# Fitting a nanobody to a strand edge and a charged helix on TonB

This site on the energy transducer TonB from Flavobacteriaceae poses a mixed chemical problem. An exposed strand offers backbone hydrogen bonds, a neighbouring helix combines positive charges with greasy side chains, and a glutamate sits on another strand nearby. A nanobody must suit them all at once.

Target sequence: MKYKVFLLVCIISFACFSQNPVREAIKNSNLQEIAFQLGLEPSSEQTIETSFTVDTDGTLINLKASSPYPELEMEGLNILKSVGKLQPREVGGELVTQDINLPIVFTVESKQSRLYRLRKVARRKQIEN

Starting nanobody: QVQLVESGGGSVQPGGSLRLSCVVSGYTDDIVYIGWFRQVPGKGLEWVSGITRISGKTYYADSVKGRFTISQDNAKNTVYLQMNSLKPEDTAMYYCAADDIFLLGDLDLDYWGKGTQVTVSS

This is the structural model for those sequences.
């Protein structure tokens, strides 16, 4: 019984741990390269204040982003545009719009982590070629 | 590359208190966020509280606001969860987790501890 419950949790957890599309959009973004080109301090904390509305069909509208750095503001908007549809809010069996304020807080990658990431990319190109 | 070890779980009566600790080790330069999460067997994972490492901003789920306090000691790479006025519904396995991104209420983090059990019963 314990084994079956654990397997169900793992299988259901894969389905219940549906990937957060916003997190995936951030991970696939250019935030770290922009931070590097801006000369932002490695290991520093950066915030992009975003807001958007999830419409009843799941579409993200009214996209806004704010940062002291215009390049990060633009990337915040690009991230939101790349998310795709989100699950709309349901209230009393009806789909409703929902306004969301979503600060994106991230650490500028360290020099060590940047080098590791660049080596990983170079190895992948080598394998693919 | 990052390890998290929880401690401080145990059994208490309703109204009691516990203090959980999460010791973070390894390469932590990229970590921006440490959160506490809980899971009742057979139910989904629930975000409980979190703290940003550098700015020290704290966040709480509505179900624990006013009863739980998150704090950190950066010299010890440790995050604490003080849990007061505990209720039977607080019974769960508690996990700490860390990520290089913070999104409020996000459950999809890169690094997870093994968990510590909290049981609140008469």
């Amino acid at each position: 019984m314990k084994y079956k419950v654990f397997l169900l949790v793992c299988i259901i957890s894969f389905a219940c741990f549906s990937q957060n599309p916003v997190r995936e959009a951030i991970k696939n973004s250019n935030l770290q390269e922009i931070a590097f080109q801006l000369g932002l301090e490695p290991s520093s904390e950066q915030t992009i204040e975003t807001s958007f509305t999830v419409d009843t069909d799941g579409t993200l509208i009214n996209l806004k982003a704010s940062s002291p750095y215009p390049e990060l503001e633009m990337e915040g908007l690009n991230i939101l545009k790349s998310v795709g549809k989100l699950q709309p809010r349901e209230v009393g069996g009806e789909l409703v719009t929902q306004d969301i304020n979503l600060p994106i807080v991230f650490t500028v990658e360290s020099k060590q982590s940047r080098l590791y990431r660049l080596r990983k990319v170079a190895r992948r190109k080598q394998i693919e070629n | 590359q990052v390890q998290l070890v929880e401690s401080g779980g145990g059994s208490v009566q309703p109204g009691g208190s516990l203090r959980l600790s999460c010791v973070v080790s390894g390469y932590t330069d990229d970590i921006v966020y440490i959160g506490w999460f809980r899971q009742v067997p057979g139910k989904g994972l629930e975000w409980v509280s979190g703290i940003t490492r550098i700015s020290g901003k704290t966040y709480y789920a509505d179900s624990v606001k006013g009863r739980f306090t998150i704090s950190q000691d950066n010299a010890k790479n440790t995050v604490y969860l003080q849990m007061n006025s505990l209720k039977p519904e607080d019974t769960a396995m508690y996990y700490c987790a860390a990520d290089d991104i913070f999104l409020l209420g996000d459950l999809d983090l890169d690094y997870w501890g093994k968990g510590t059990q909290v049981t609140v019963s008469s």

All structures and binding effects here are computed, not measured. Numbering runs sequentially along each chain, without an antibody scheme. Every substitution is in the binder, and each variant is built on and compared with the running best, initially the starting nanobody.

## S55H/D100Y/I101Y

Ser55 in CDR2 hydrogen-bonds to target Glu45. In CDR3, Asp100 forms a salt bridge with target Lys27 and pairs backbones with Thr107, while Ile101 rests against target Ile26 and Lys27. Is this variant predicted to improve on the running best?

Prediction: No, a large step backward. No reliable pose emerges. Adjacent tyrosines may crowd the target helix.

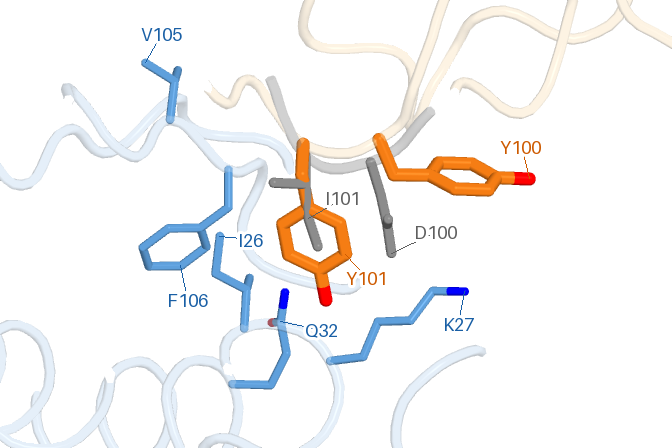
I101Y and D100Y near Ile26, Lys27 and Val105, with old side chains gray, new ones orange and target residues blue. These views use one predicted model apiece and draw its polar contacts as dashes; the text counts only contacts that most of the models share.

## I31L/F102G/D108E

Ile31 in CDR1 grazes target Thr107. In CDR3, Phe102 lies against target Val105 and pairs backbones with it, and Asp108 salt-bridges target Arg23, close to Glu24. How does modelled binding shift, if at all?

Prediction: Sharply downward. The model cannot place the binder confidently. Glycine removes a packing surface and may loosen the strand pairing.

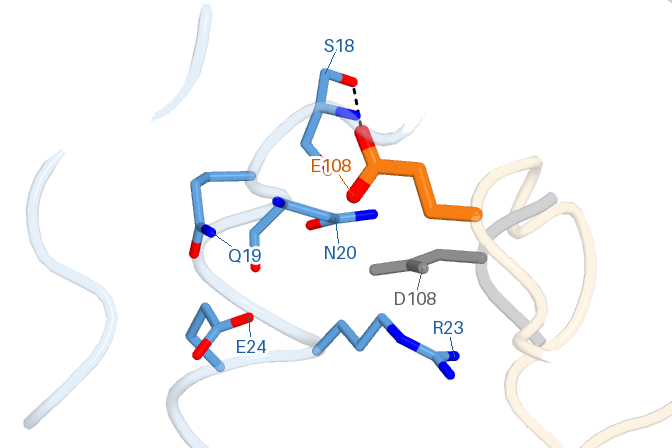
D108E beside target Asn20, Arg23 and Glu24.

## D30Y/S55N/D110W

Asp30 in CDR1 hydrogen-bonds to target Thr107, Ser110 and Ser113. Ser55 bonds to target Glu45, and Asp110 in CDR3 salt-bridges target Arg23 and Lys27. Tighter or looser predicted binding?

Prediction: Much looser. The pose becomes uncertain, perhaps because bulky aromatics cannot replace the aspartates' polar bonds.

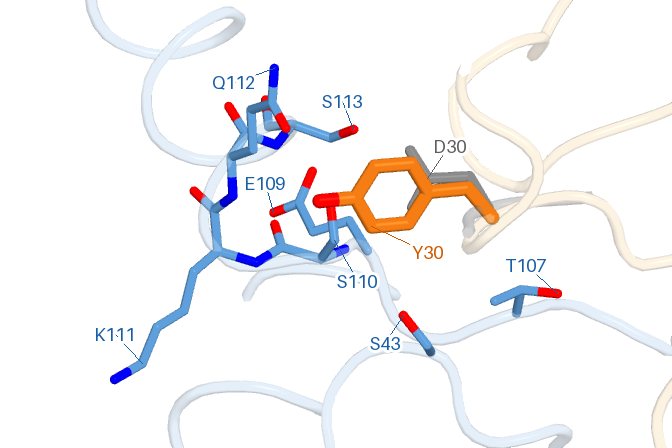
D30Y laid onto the earlier design's pose, near target Thr107, Ser110 and Ser113.

## D29T/D30K/D99E

Asp29 in CDR1 makes a backbone hydrogen bond to target Ser43, Asp30 engages the target's Ser110 region, and Asp99 in CDR3 salt-bridges target Arg23. What is the expected outcome?

Prediction: Probably greatly diminished binding. No convincing complex forms. Lysine cannot accept hydrogen bonds from serine hydroxyls as aspartate does, which may contribute.

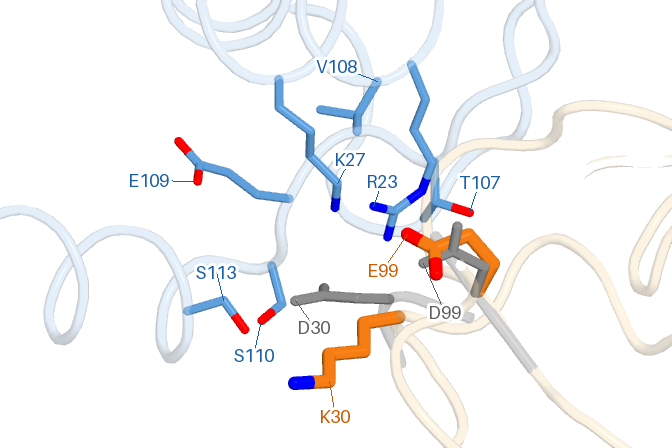
D30K and D99E laid onto the earlier design's pose, near target Arg23, Ser110 and Ser113.

## I54T/L104P/D106S

Ile54 in CDR2 sits against target Ser44 and Glu45, with a backbone hydrogen bond to the latter. In CDR3, Leu104 brushes target Leu102 and Asp106 bonds to target Asn20. Does this help, hurt or stay neutral in the model?

Prediction: Hurts badly. With no trustworthy pose, contacts cannot explain the loss.

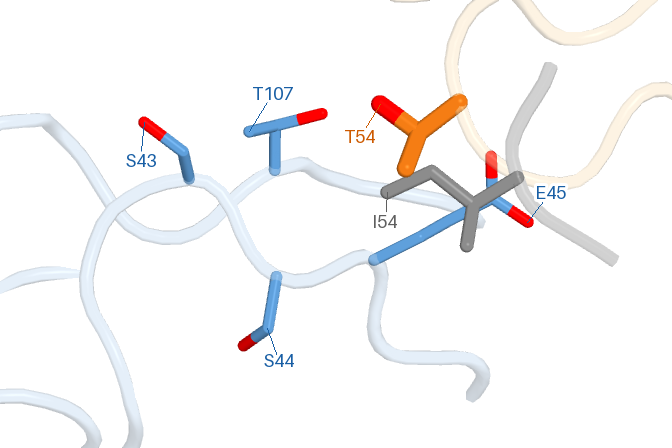
I54T beside target Ser43, Ser44 and Glu45.

## D30Y/I54Y/L109Y

Asp30 bonds to target Thr107, Ser110 and Ser113, Ile54 covers target Ser44 and Glu45, and Leu109 in CDR3 skims target Arg23. Is an improvement predicted?

Prediction: No, a big step backward. Placement is unreliable. Losing Asp30 is a recurring suspect, though any of the tyrosines could be too bulky.

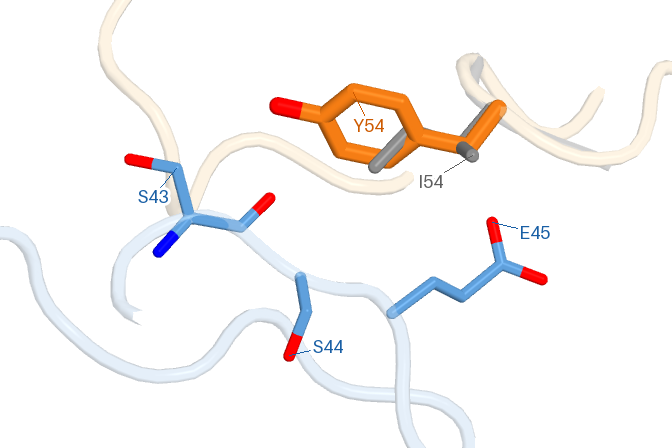
I54Y laid onto the earlier design's pose, beside target Ser43, Ser44 and Glu45.

## D30Y/F102Y/L109W

Along with Asp30 and the peripheral Leu109, this variant changes Phe102, the partner of target Val105. Which way does computed binding move?

Prediction: Steeply downward. Again there is no dependable pose. The mild F102Y cannot be judged separately from its more drastic companions.

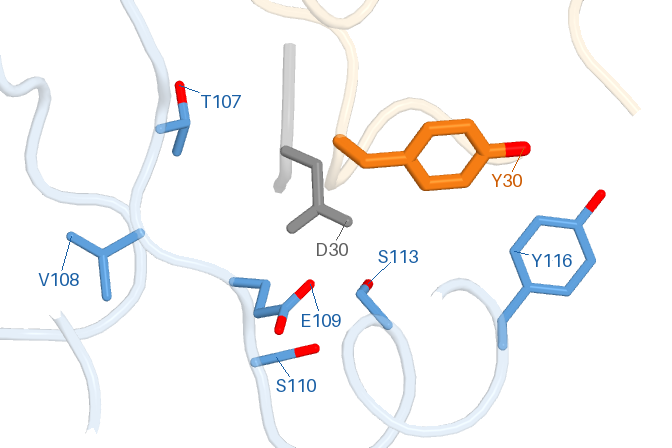
D30Y near target Thr107, Ser110 and Ser113.

## D100K/I101L

Asp100 salt-bridges target Lys27 and pairs backbones with Thr107. Ile101 contacts target Ile26 and Lys27. Tighter or looser in the model?

Prediction: Tighter, and this becomes the running best. Lys100 keeps the backbone pairing, and Leu101 lies against target Arg23 and Ile26. The Lys27 salt bridge disappears, as do those from binder Asp108 and Asp110 to target Arg23. Leucine may fit the helix well enough to compensate, but neither substitution is tested alone.

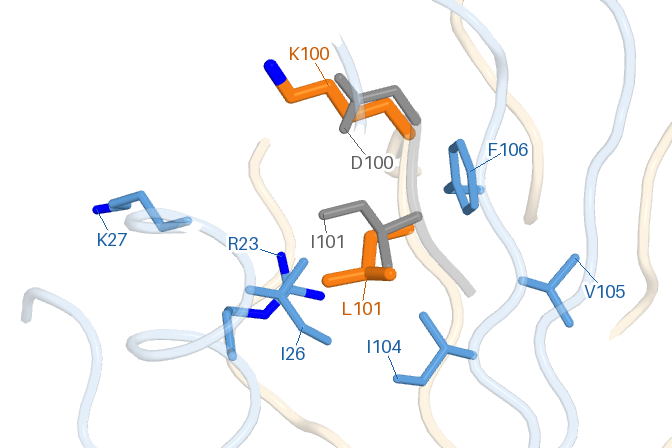
I101L and D100K among target Arg23, Ile26, Lys27 and Val105.

## I54K/L103I/L104P

Ile54 touches target Ser44 and Glu45. Leu103 in CDR3 nestles among target Val22, Arg23, Ile26, Leu102 and Ile104, while Leu104 brushes target Leu102. What outcome is expected?

Prediction: Probably much weaker binding. Lys54 bonds to the target's Ser43 backbone and Pro104 meets target Leu102 and Pro103, but Ile103 loses target Ile104. The pose shifts, breaking bonds from binder Asp30 and Val32. Isoleucine, branched nearer the backbone, may fit this hydrophobic patch poorly.

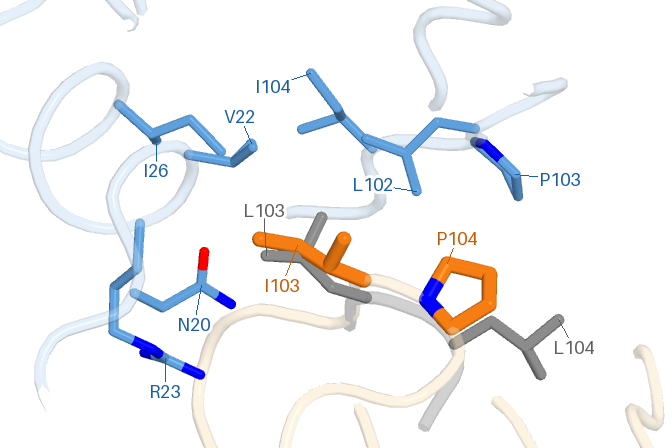
L103I and L104P near target Val22, Ile26, Leu102, Pro103 and Ile104.

## D30N/D106S/L107T

Asp30 bonds to target Thr107, Ser110 and Ser113. Asp106 now engages both target Asn20 and Arg23, while Leu107 in CDR3 has no consistent contact. Helpful, harmful or neutral, as modelled?

Prediction: Very harmful. No firm pose is found. Asparagine preserves aspartate's size, so the lost negative charges at 30 and 106 may matter.

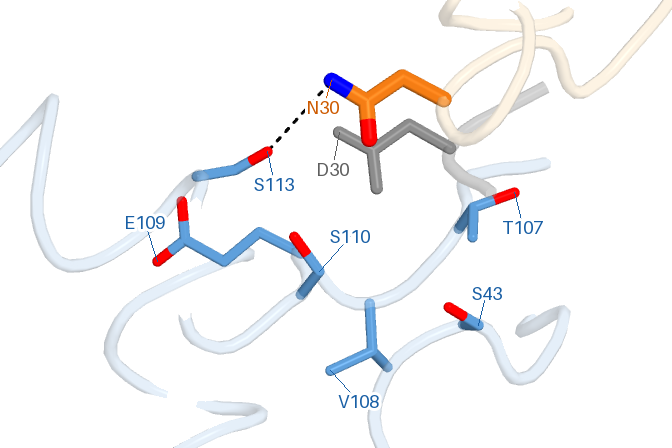
D30N near target Thr107, Ser110 and Ser113.

## I54Q/S55Y/G105L

Ile54 and Ser55 both hold target Glu45, while Gly105 in CDR3 makes no lasting contact. Is this predicted to beat the running best?

Prediction: No, it falls far behind. Gln54 and Tyr55 still engage target Glu45, joined by binder Thr52, and Leu105 grazes target Ser13. However, the pose moves, and binder Val32 and Lys100 lose their backbone bonds to target Thr107. Local gains seem to come at the expense of strand pairing.

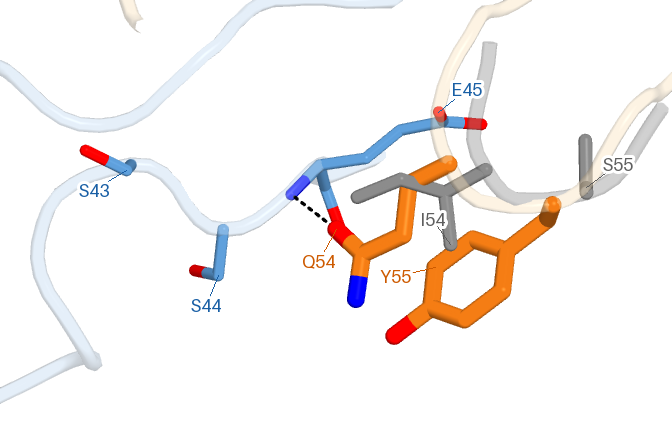
I54Q and S55Y beside target Ser43, Ser44 and Glu45.

## I31V/I54M/L109M

Ile31 lightly touches target Thr107, Ile54 rests against target Ser44 and Glu45, and Leu109 now lacks a regular partner. How does predicted binding shift?

Prediction: Downward. The new residues keep essentially the same contacts, so these do not explain the decline.

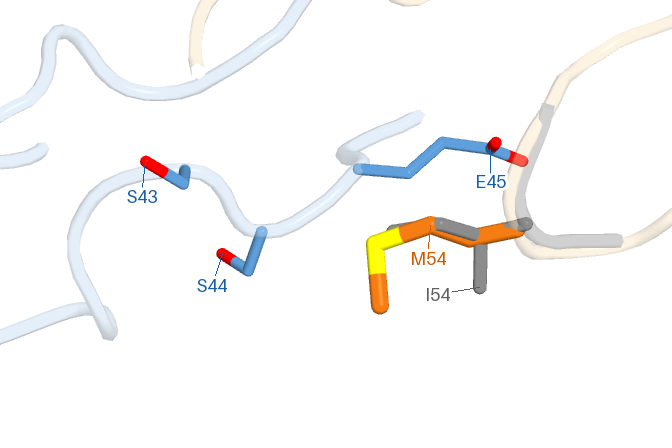
I54M beside target Ser43, Ser44 and Glu45.

## D108S/L109F

Asp108 bonds to the target's Asn20 backbone and leans on Arg23, which it also holds through a backbone hydrogen bond. Leu109 has no stable contact. Tighter or looser computed binding?

Prediction: Far looser. The binder has no well-defined placement. Serine may be too short to replace aspartate, or phenylalanine may disturb the loop.

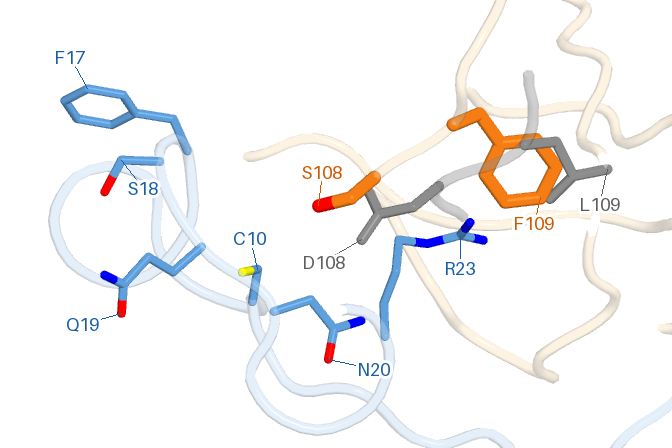
D108S and L109F near target Phe17, Asn20 and Arg23.

## R53T/I54K/L107I

Arg53 in CDR2 skims target Ser43 and Glu45, Ile54 lies against target Ser44 and Glu45, and Leu107 has no persistent contact. What is the expected result?

Prediction: Probably improved binding, making this the running best. Lys54 bonds to the target's Ser43 backbone and lies along Glu45. Thr53 and Ile107 make no regular contacts, and binder Val32 loses its bond to target Thr107. Lysine may suit the acidic neighbour, but I54K also appears in an earlier, poor variant, so its companions evidently matter.

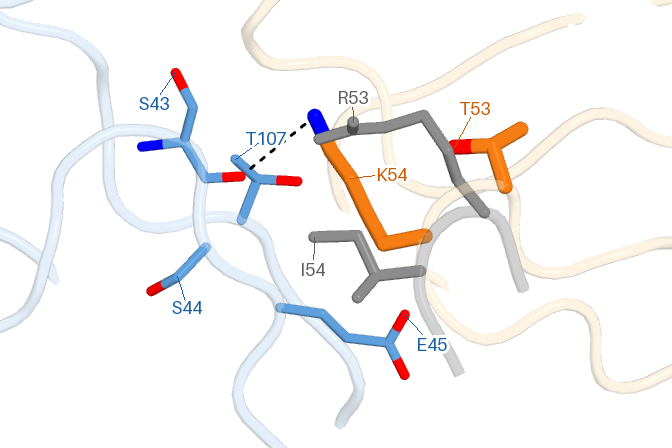
I54K and R53T near target Ser43, Ser44 and Glu45.

## Y33V/S55N/L104P

Tyr33 in CDR1 has no consistent contact, Ser55 hydrogen-bonds to target Glu45, and Leu104 brushes target Leu102. Does the model rate this as helping, hurting or neutral?

Prediction: Helping, so it is carried forward. Asn55 keeps a backbone bond to target Glu45 and nestles against it, and binder Thr52 gains a hydrogen bond there. Pro104 meets target Pro103, Val33 stays out of contact, and Lys54 loses its bond to target Ser43. Closer packing may explain the gain, although S55N and L104P each fare badly in other combinations.

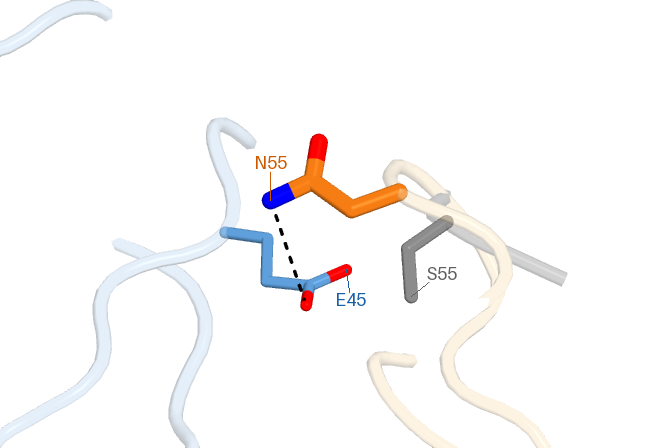
S55N beside target Glu45.

## What this target wants

The best design overall carries Y33V/R53T/I54K/S55N/D100K/I101L/L104P/L107I and is predicted to bind far better than the start, with a confidently modelled interface.

Final nanobody: QVQLVESGGGSVQPGGSLRLSCVVSGYTDDIVVIGWFRQVPGKGLEWVSGITTKNGKTYYADSVKGRFTISQDNAKNTVYLQMNSLKPEDTAMYYCAADKLFLPGDIDLDYWGKGTQVTVSS

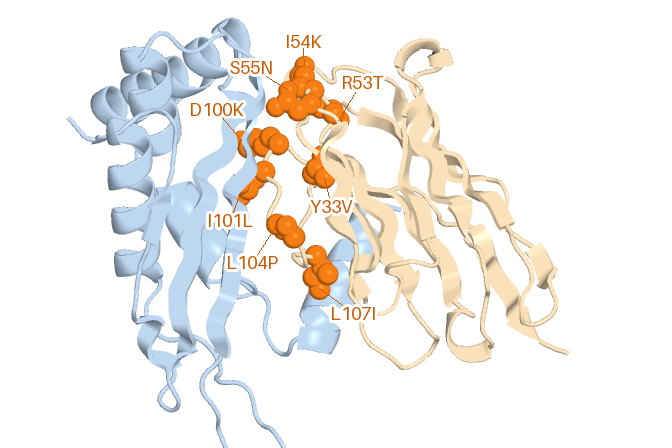
The final complex, with the target pale blue, the binder pale orange and side chains that differ from the start as orange spheres.

The predictions favor a CDR3 that pairs backbones with target Thr107 and Val105 through positions 100 and 102, with phenylalanine retained at 102. Leucines at 101 and 103 cover the hydrophobic side of the target helix, and proline at 104 can meet target Pro103. In CDR2, they favor polar Thr52, Lys54 and Asn55 together around target Glu45.

They also favor keeping binder Asp30 by target Ser110 and Ser113, and Asp99, Asp106 and Asp108 around target Arg23 and Asn20. Every variant replacing one of these aspartates loses its pose, though always with other substitutions present. The salt bridge at 100, by contrast, appears dispensable.

The predictions argue against combinations that add bulky aromatics, disturb Leu103 or shift the binder off its strand pairing. Since no substitution is tested alone, these preferences are best read as belonging to combinations.